Q: The target is an antirestriction protein from Oxalobacteraceae: MEDSNVLQLCAAGSGAGIVARKVTDEQERMLCLPRVGGARFPLLEPTVYGVMGEICASYDGGYWDFYTLSNGGFYMAPASEQVFHLCCDNYFERDVSADTAGLIATAYAYSELSFDAHGAPFARAYERLTAYIRQRADAASIYAALD

The starting design is a 65-residue minibinder: MSERERLHAKLLELIDLLEAGRFDEAEEVLREIMRRRVQLSWVLPFRSKPGGPKAFIELYRRVVR

A model of the two together, with the target as the first chain:
């Protein structure tokens, strides 16, 4: 799944090895969002899509897979084998997989939504997502995009 | 104003109405959102049903506590 040349780190040194699971059931797809965003859950998807459009000039839509994390986190990523060229405002510029692009766009969206008066669920979602990112082989690249 | 910005504004209006308990007004805004060509996972189960907006509001009230 990950198209990366980085050495894969063993989970033995990480906190409990957080597992991502693709949500395939349409009803489950809809219901996982309130767990993430609380009262503001209707804003999550459009915010993620908006971020992706801002950081990826070639992005023009498409279907996104949803992933639940075993620590209660969540992210979404384009359902694509395509490589995405990202340009972030902090001058991060790199070709990344759809999965990595999704992690970045979702983290940006959580950060943006956490500033809202009712944004506490998104701050928690950000913390859970970064715990997952920390264990990934591409963690350094993702953190460079988020910095 | 872009289509993305217009959708975002409508979603904020919907949330404000739901939080204020103004459910008849929320239903009208939601019907408008459901007529759009939107890629929102929470819209799709309700969009093709005549009672879709009411069913969504019932779900929202149950899960947002």
């Amino acid at each position: 799944m990950e198209d990366s040349n980085v050495l894969q780190l063993c989970a033995a040194g990480s906190g409990a090895g957080i597992v991502a699971r693709k949500v395939t059931d349409e009803q489950e797809r809809m219901l996982c969002l309130p767990r993430v965003g609380g009262a503001r859950f209707p804003l999550l998807e459009p915010t993620v899509y908006g971020v992706m459009g801002e950081i990826c000039a070639s992005y023009d839509g498409g279907y996104w897979d949803f992933y639940t994390l075993s620590n209660g986190g969540f992210y979404m990523a384009p359902a694509s084998e395509q490589v995405f060229h990202l340009c972030c405002d902090n001058y991060f510029e790199r070709d990344v997989s759809a999965d990595t692009a999704g992690l970045i766009a979702t983290a940006y969206a959580y950060s943006e939504l956490s500033f809202d008066a009712h944004g506490a669920p998104f701050a928690r979602a950000y913390e859970r997502l970064t715990a997952y990112i920390r264990q990934r082989a591409d963690a350094a690249s993702i953190y460079a995009a988020l910095d | 104003m872009s289509e993305r910005e217009r959708l975002h504004a409508k979603l904020l209006e919907l949330i404000d109405l739901l939080e204020a308990g103004r459910f008849d007004e929320a239903e009208e805004v939601l019907r408008e959102i459901m007529r759009r060509r939107v890629q929102l996972s929470w819209v799709l189960p309700f969009r093709s049903k005549p009672g879709g907006p009411k069913a969504f509001i019932e779900l929202y009230r149950r899960v947002v506590r």

Where does it sit?

A: On a mostly helical patch, where target M30, P34, F41, P42, L43 and P46 offer nonpolar surface alongside charged R40, E45 and E54. All structures and outcomes here are computed, not measured.

Q: Binder R4 in helix 1 touches target G50 and salt-bridges E54, while loop residue L40 meets target E45 and P46. In helix 4, F56 touches target F41, and L59 target M30 and L31. How would you categorise R4→S + L40→A + F56→I + L59→Q?

A: Strongly affinity-reducing, by prediction. No reliable pose emerges, perhaps because a salt bridge and several nonpolar contacts are compromised together.

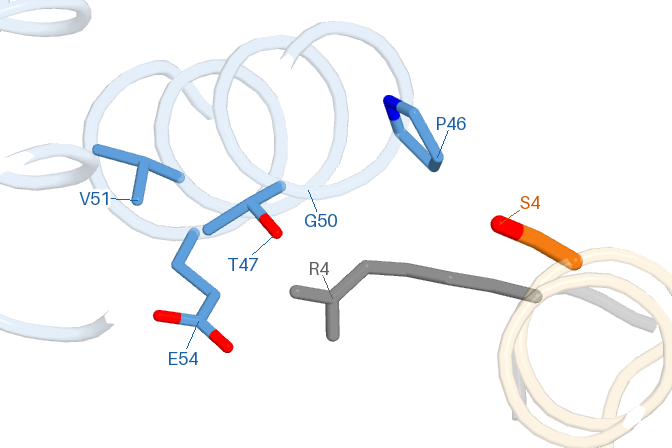
R4→S laid onto the earlier pose near target G50 and E54, with the old side chain gray, the new orange and target residues blue. In every panel, a dashed line is a polar contact in that particular model; the text follows the consensus of the predictions, so the two can differ.

Q: In helix 1, L12 touches target L43, and E19 salt-bridges target R40. True or false: L12→M + E19→V + L40→F + F56→I weakens binding.

A: False; predicted binding barely shifts. M12 keeps target L43, V19 and F40 only graze the target, and I56 loses contact. New hydrogen bonds elsewhere may compensate. The starting design stays.

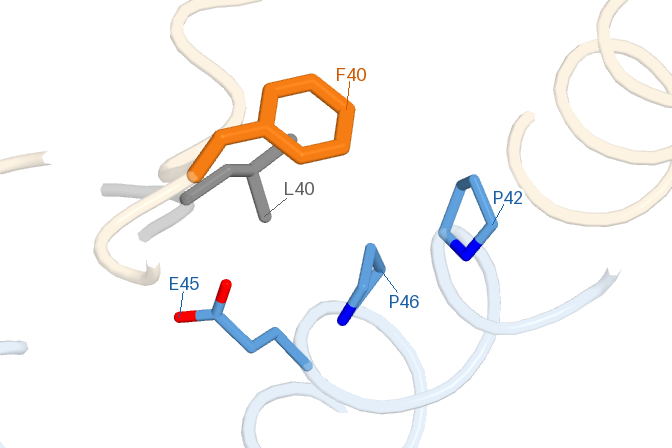
L40→F beside target P42, E45 and P46.

Q: Y60 in helix 4 rests on target A39 and F41 and hydrogen-bonds to the A39 backbone. Does L59→Y + Y60→L do anything to binding?

A: Yes, it is predicted to weaken it. Y59 hydrogen-bonds to target L31 and R35, while L60 touches target P34 and F41 but leaves A39. The new bonds may not repay losing the ring at 60.

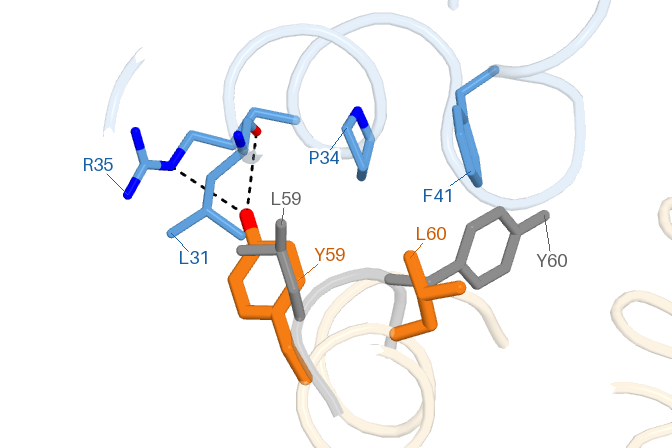
L59→Y + Y60→L near target L31, P34, R35 and F41, with the old binder laid onto the new pose.

Q: P45 in helix 3 touches target M30, and V63 in helix 4 target P34. With E19→D + P45→V + Y60→I + V63→F, do we lose affinity?

A: Yes, predicted affinity falls sharply. All four keep their partners, but I60 lacks the hydrogen bond, and binder V64 loses target G38 and F41. Helix 4 probably fits less well.

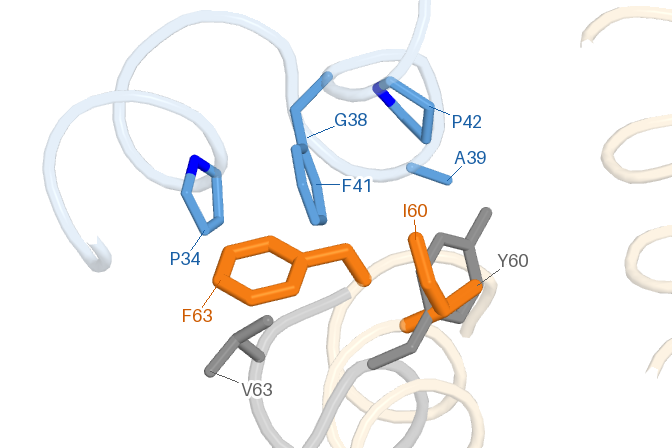
Y60→I + V63→F beside target P34, G38, A39 and F41.

Q: H8 in helix 1 only brushes target L43 and T47. Is H8→M + L40→F affinity-enhancing, reducing or neutral?

A: Enhancing, by prediction, making this the best design so far. M8 lies against target P46, F40 adds target Y49, and binder W42 gains a hydrogen bond to the target P42 backbone. Fuller nonpolar coverage may explain it, though neither change is isolated.

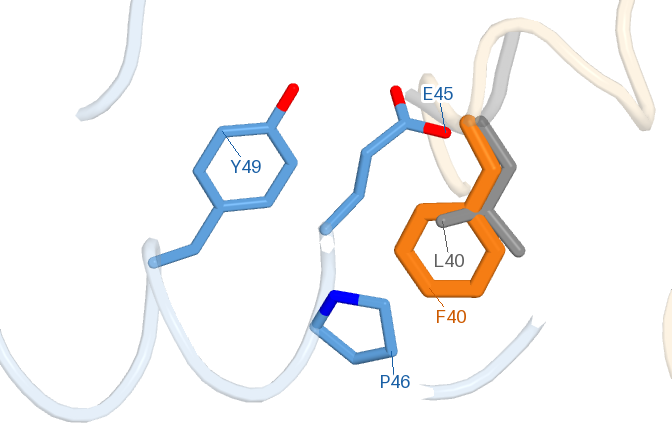
L40→F beside target E45, P46 and Y49.

Q: Binder F40 now touches target E45, P46 and Y49, while P45 grazes target M30. True or false: F40→L + P45→H weakens binding.

A: False; modelled binding hardly moves. L40 reaches the same three residues, suggesting leucine suffices, and H45 rests on target M30. Neither change is carried forward.

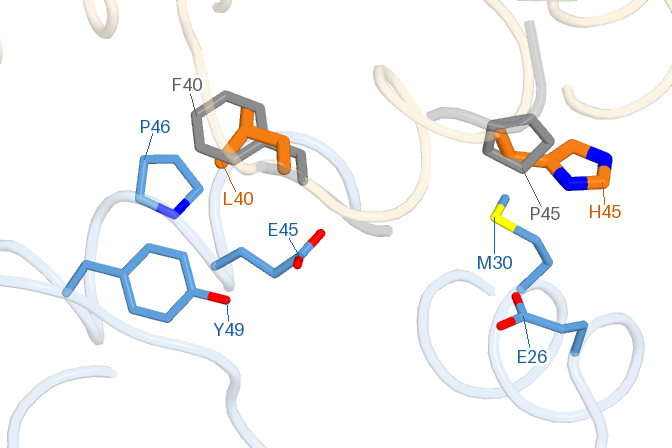
F40→L + P45→H near target E26, M30, E45, P46 and Y49.

Q: S41 in helix 3 hydrogen-bonds to target E45 through both backbone and side chain, and touches target F66. Does S41→M + Y60→L affect binding at all?

A: Yes, predicted binding is far weaker. M41 adds target Y63 but keeps only the backbone bond, and L60 touches only target F41. Extra nonpolar contact apparently cannot replace the serine hydroxyl and the tyrosine together.

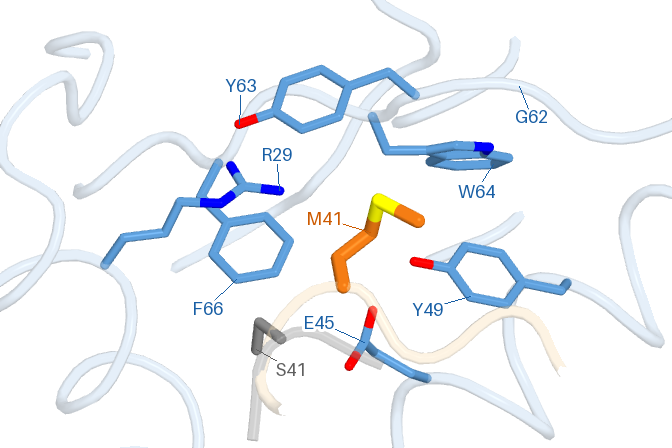
S41→M among target E45, Y63 and F66.

Q: W42 in helix 3 lies against target F41 and P42. If we make W42→R + L59→W, do we lose affinity?

A: Yes, computed affinity falls. W59 meets target M30 and F41, but R42 merely skims target Y49, and the pose shifts, breaking binder S41's backbone bond. A charged side chain probably suits this nonpolar spot poorly.

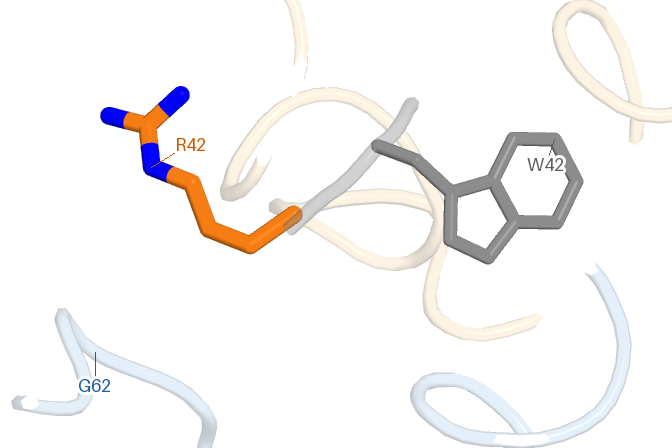
W42→R near target G62, with the old binder laid onto the new pose.

Q: Loop residue Q39 grazes target E45 and Y49, and L59 still touches target M30 and L31. Which category fits L12→E + Q39→G + F40→L + L59→W?

A: Affinity-enhancing in the predictions, so all four join M8 in the best design so far. E12 keeps target L43 and salt-bridges R40, despite like-charged target D116 nearby. W59 spans target M30, P34 and F41, G39 stays marginal, and L40 keeps only target P46. The salt bridge and broad ring are plausible contributors.

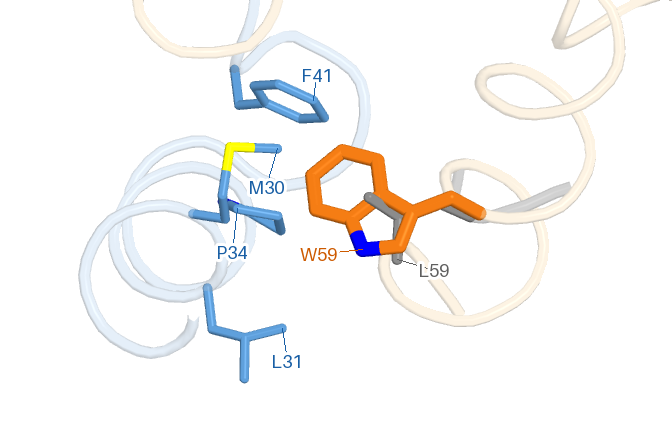
L59→W among target M30, L31, P34 and F41.

Q: Binder E19 now just brushes target A39, as G39 does target E45 and Y49. True or false: E19→H + G39→A weakens binding.

A: False; expected binding is about the same, and neither change is kept. H19 has no lasting contact, while the alanine's backbone hydrogen-bonds to target Y49. Both positions seem peripheral.

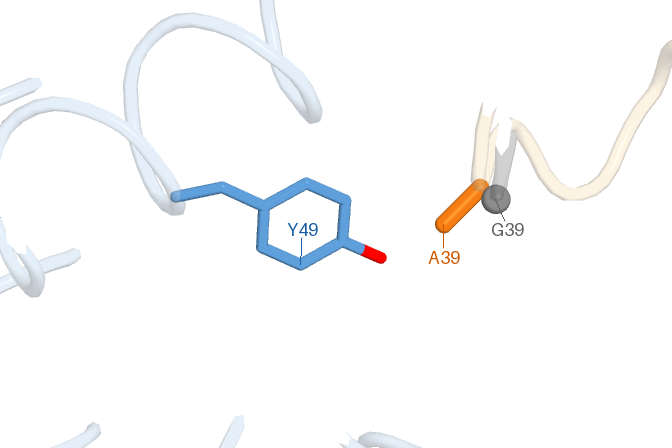
G39→A beside target Y49.

Q: F46 in helix 3 touches target M30. Does E12→Q + L40→T + F46→S + Y60→F do anything to binding?

A: Yes, it greatly weakens predicted binding, leaving no trustworthy pose. Losing a charge and two nonpolar side chains could explain it, but no single change can be blamed.

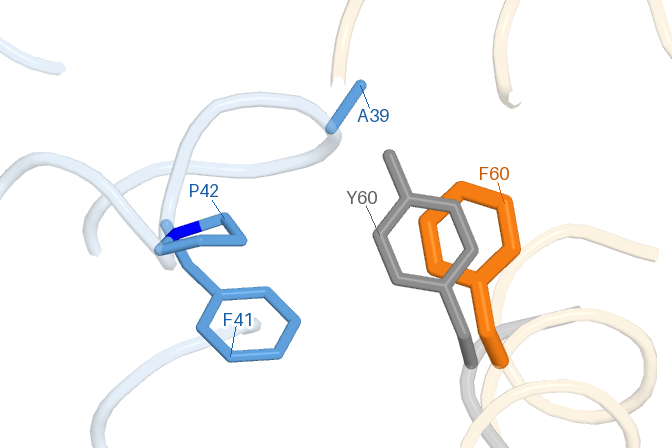
Y60→F laid onto the earlier pose near target A39, F41 and P42.

Q: Binder E12 pairs with target R40, and Y60 covers target A39 and F41. Does E12→L + Y60→K cost affinity?

A: Yes, predicted affinity drops steeply. L12 keeps only target L43, and K60 only target F41. The lost salt bridge and a charge replacing a ring on nonpolar surface may both hurt.

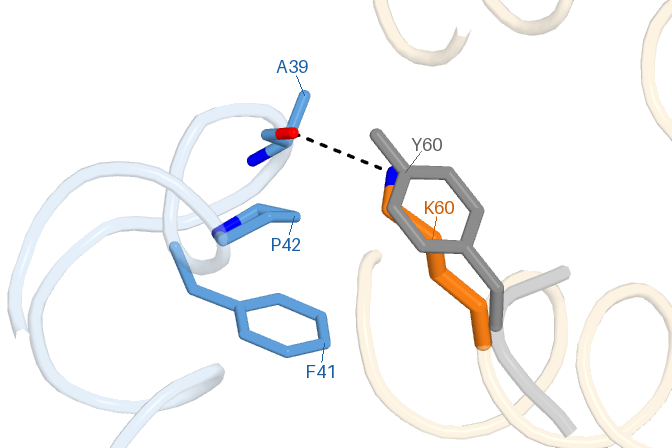
Y60→K beside target A39, F41 and P42.

Q: V64, in the binder's closing loop, touches target G38, A39 and F41. How would you categorise F46→M + V64→E?

A: Strongly affinity-reducing, as modelled. M46 keeps target M30, but E64 only grazes target P34 and R35, and binder Y60 loses its hydrogen bond. Glutamate, which is costly to bury, is the likelier cause.

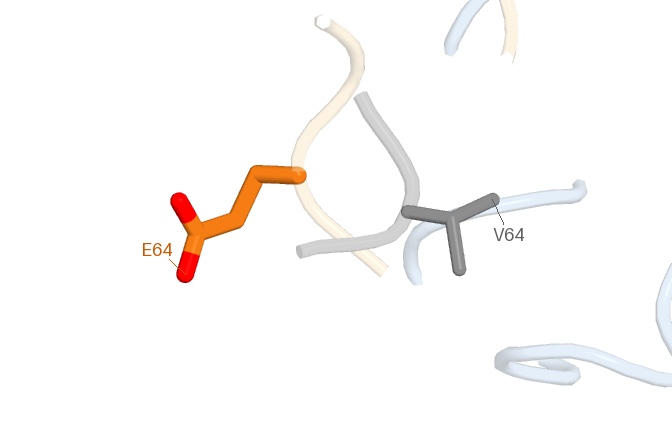
V64→E, with the old binder laid onto the new pose.

Q: Binder W59 and Y60 both touch target F41. True or false: W59→F + Y60→G weakens binding.

A: True, it is predicted to become far weaker. F59 keeps tryptophan's partners, but G60 loses contact, and binder V64 leaves target G38 and F41. Glycine likely leaves a gap and may loosen the helix.

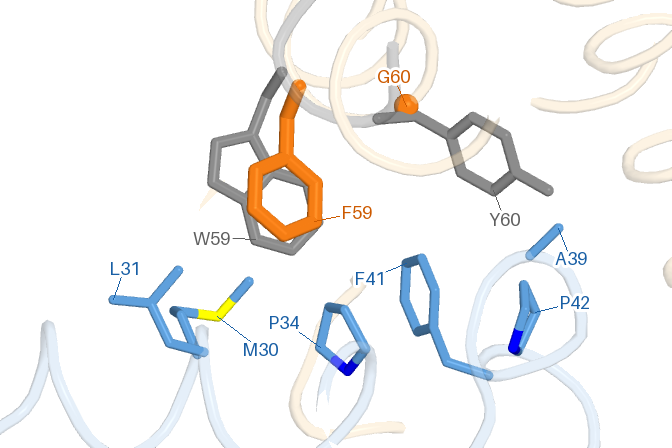
W59→F + Y60→G near target M30, P34, A39 and F41.

Q: Binder P45 rests on target M30, while K54 in helix 4 has no consistent contact. Does P45→H + K54→R affect binding at all?

A: Yes, it strengthens predicted binding, giving a new best design so far. H45 keeps target M30 and hydrogen-bonds to target E26, while R54 stays off the interface. That bond may matter, since it is absent from the earlier, neutral design containing H45, but an effect of R54 cannot be excluded.

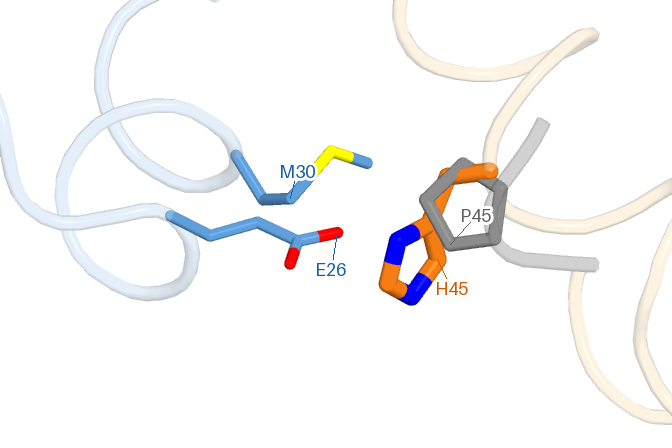
P45→H beside target E26 and M30.

Q: I15 in helix 1 touches target R40, P42 and L43, and S41 still bonds to target E45. With I15→E + S41→K, do we lose affinity?

A: Yes, predicted affinity falls a long way, with no dependable pose. Although each new charge has an opposite one nearby, lost nonpolar packing and a long chain in serine's place probably dominate.

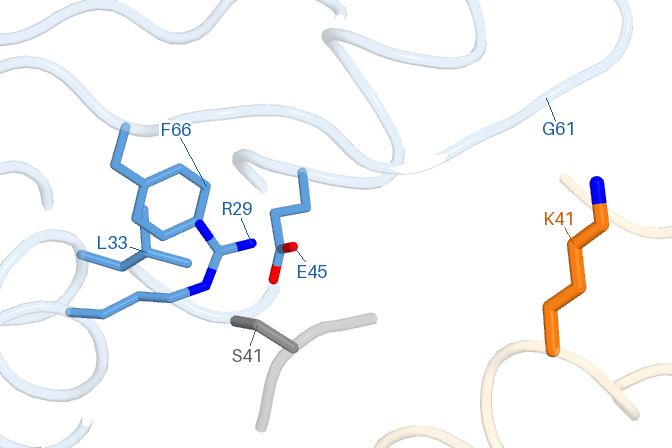
S41→K laid onto the earlier pose near target R29, E45 and F66.

Q: Binder Y60 still hydrogen-bonds to target A39, while its helix neighbour R61 has no regular partner. Which category fits Y60→F + R61→H?

A: Affinity-neutral, by prediction, so neither change is kept. F60 covers target A39 and F41 without the hydrogen bond, and H61 stays clear. The ring seems to matter more than the hydroxyl.

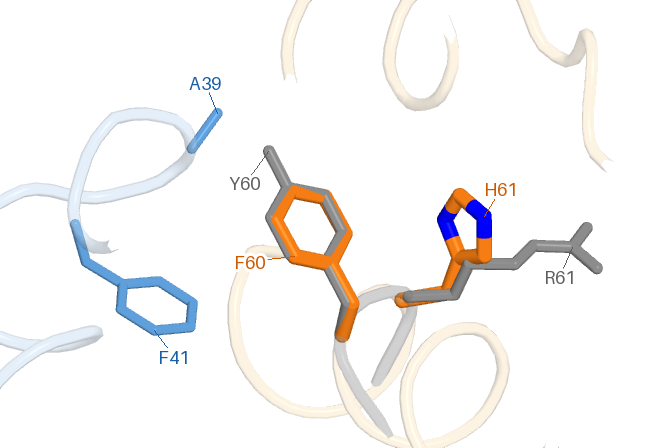
Y60→F + R61→H near target A39 and F41.

Q: Which design is best overall?

A: The one carrying H8→M + L12→E + Q39→G + P45→H + K54→R + L59→W. It has a confidently modelled interface and is predicted to bind far better than the start: MSERERLMAKLEELIDLLEAGRFDEAEEVLREIMRRRVGLSWVLHFRSKPGGPRAFIEWYRRVVR

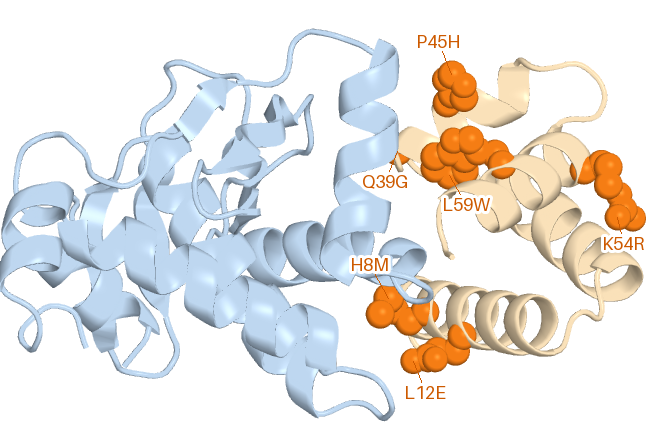
The final complex, with the target pale blue, the binder pale orange and changed side chains as orange spheres.

Q: What does this target want from a binder?

A: The predictions favor aromatic side chains around target F41, supplied by binder W42, F56, W59 and tyrosine or phenylalanine at 60, with nonpolar V64 alongside. Binder M8, L11, I15 and L40 cover the nonpolar strip of target P42, L43 and P46, and binder F46 covers target M30. The favored polar pairings are binder S41 with target E45, E12 with target R40, H45 with target E26, and R4 with target E54.

Designs fare worse with a nonaromatic residue at binder position 60, a long side chain at 41, or a charge at 15, 42 or 64. Because every design combines changes, each of these preferences remains an inference.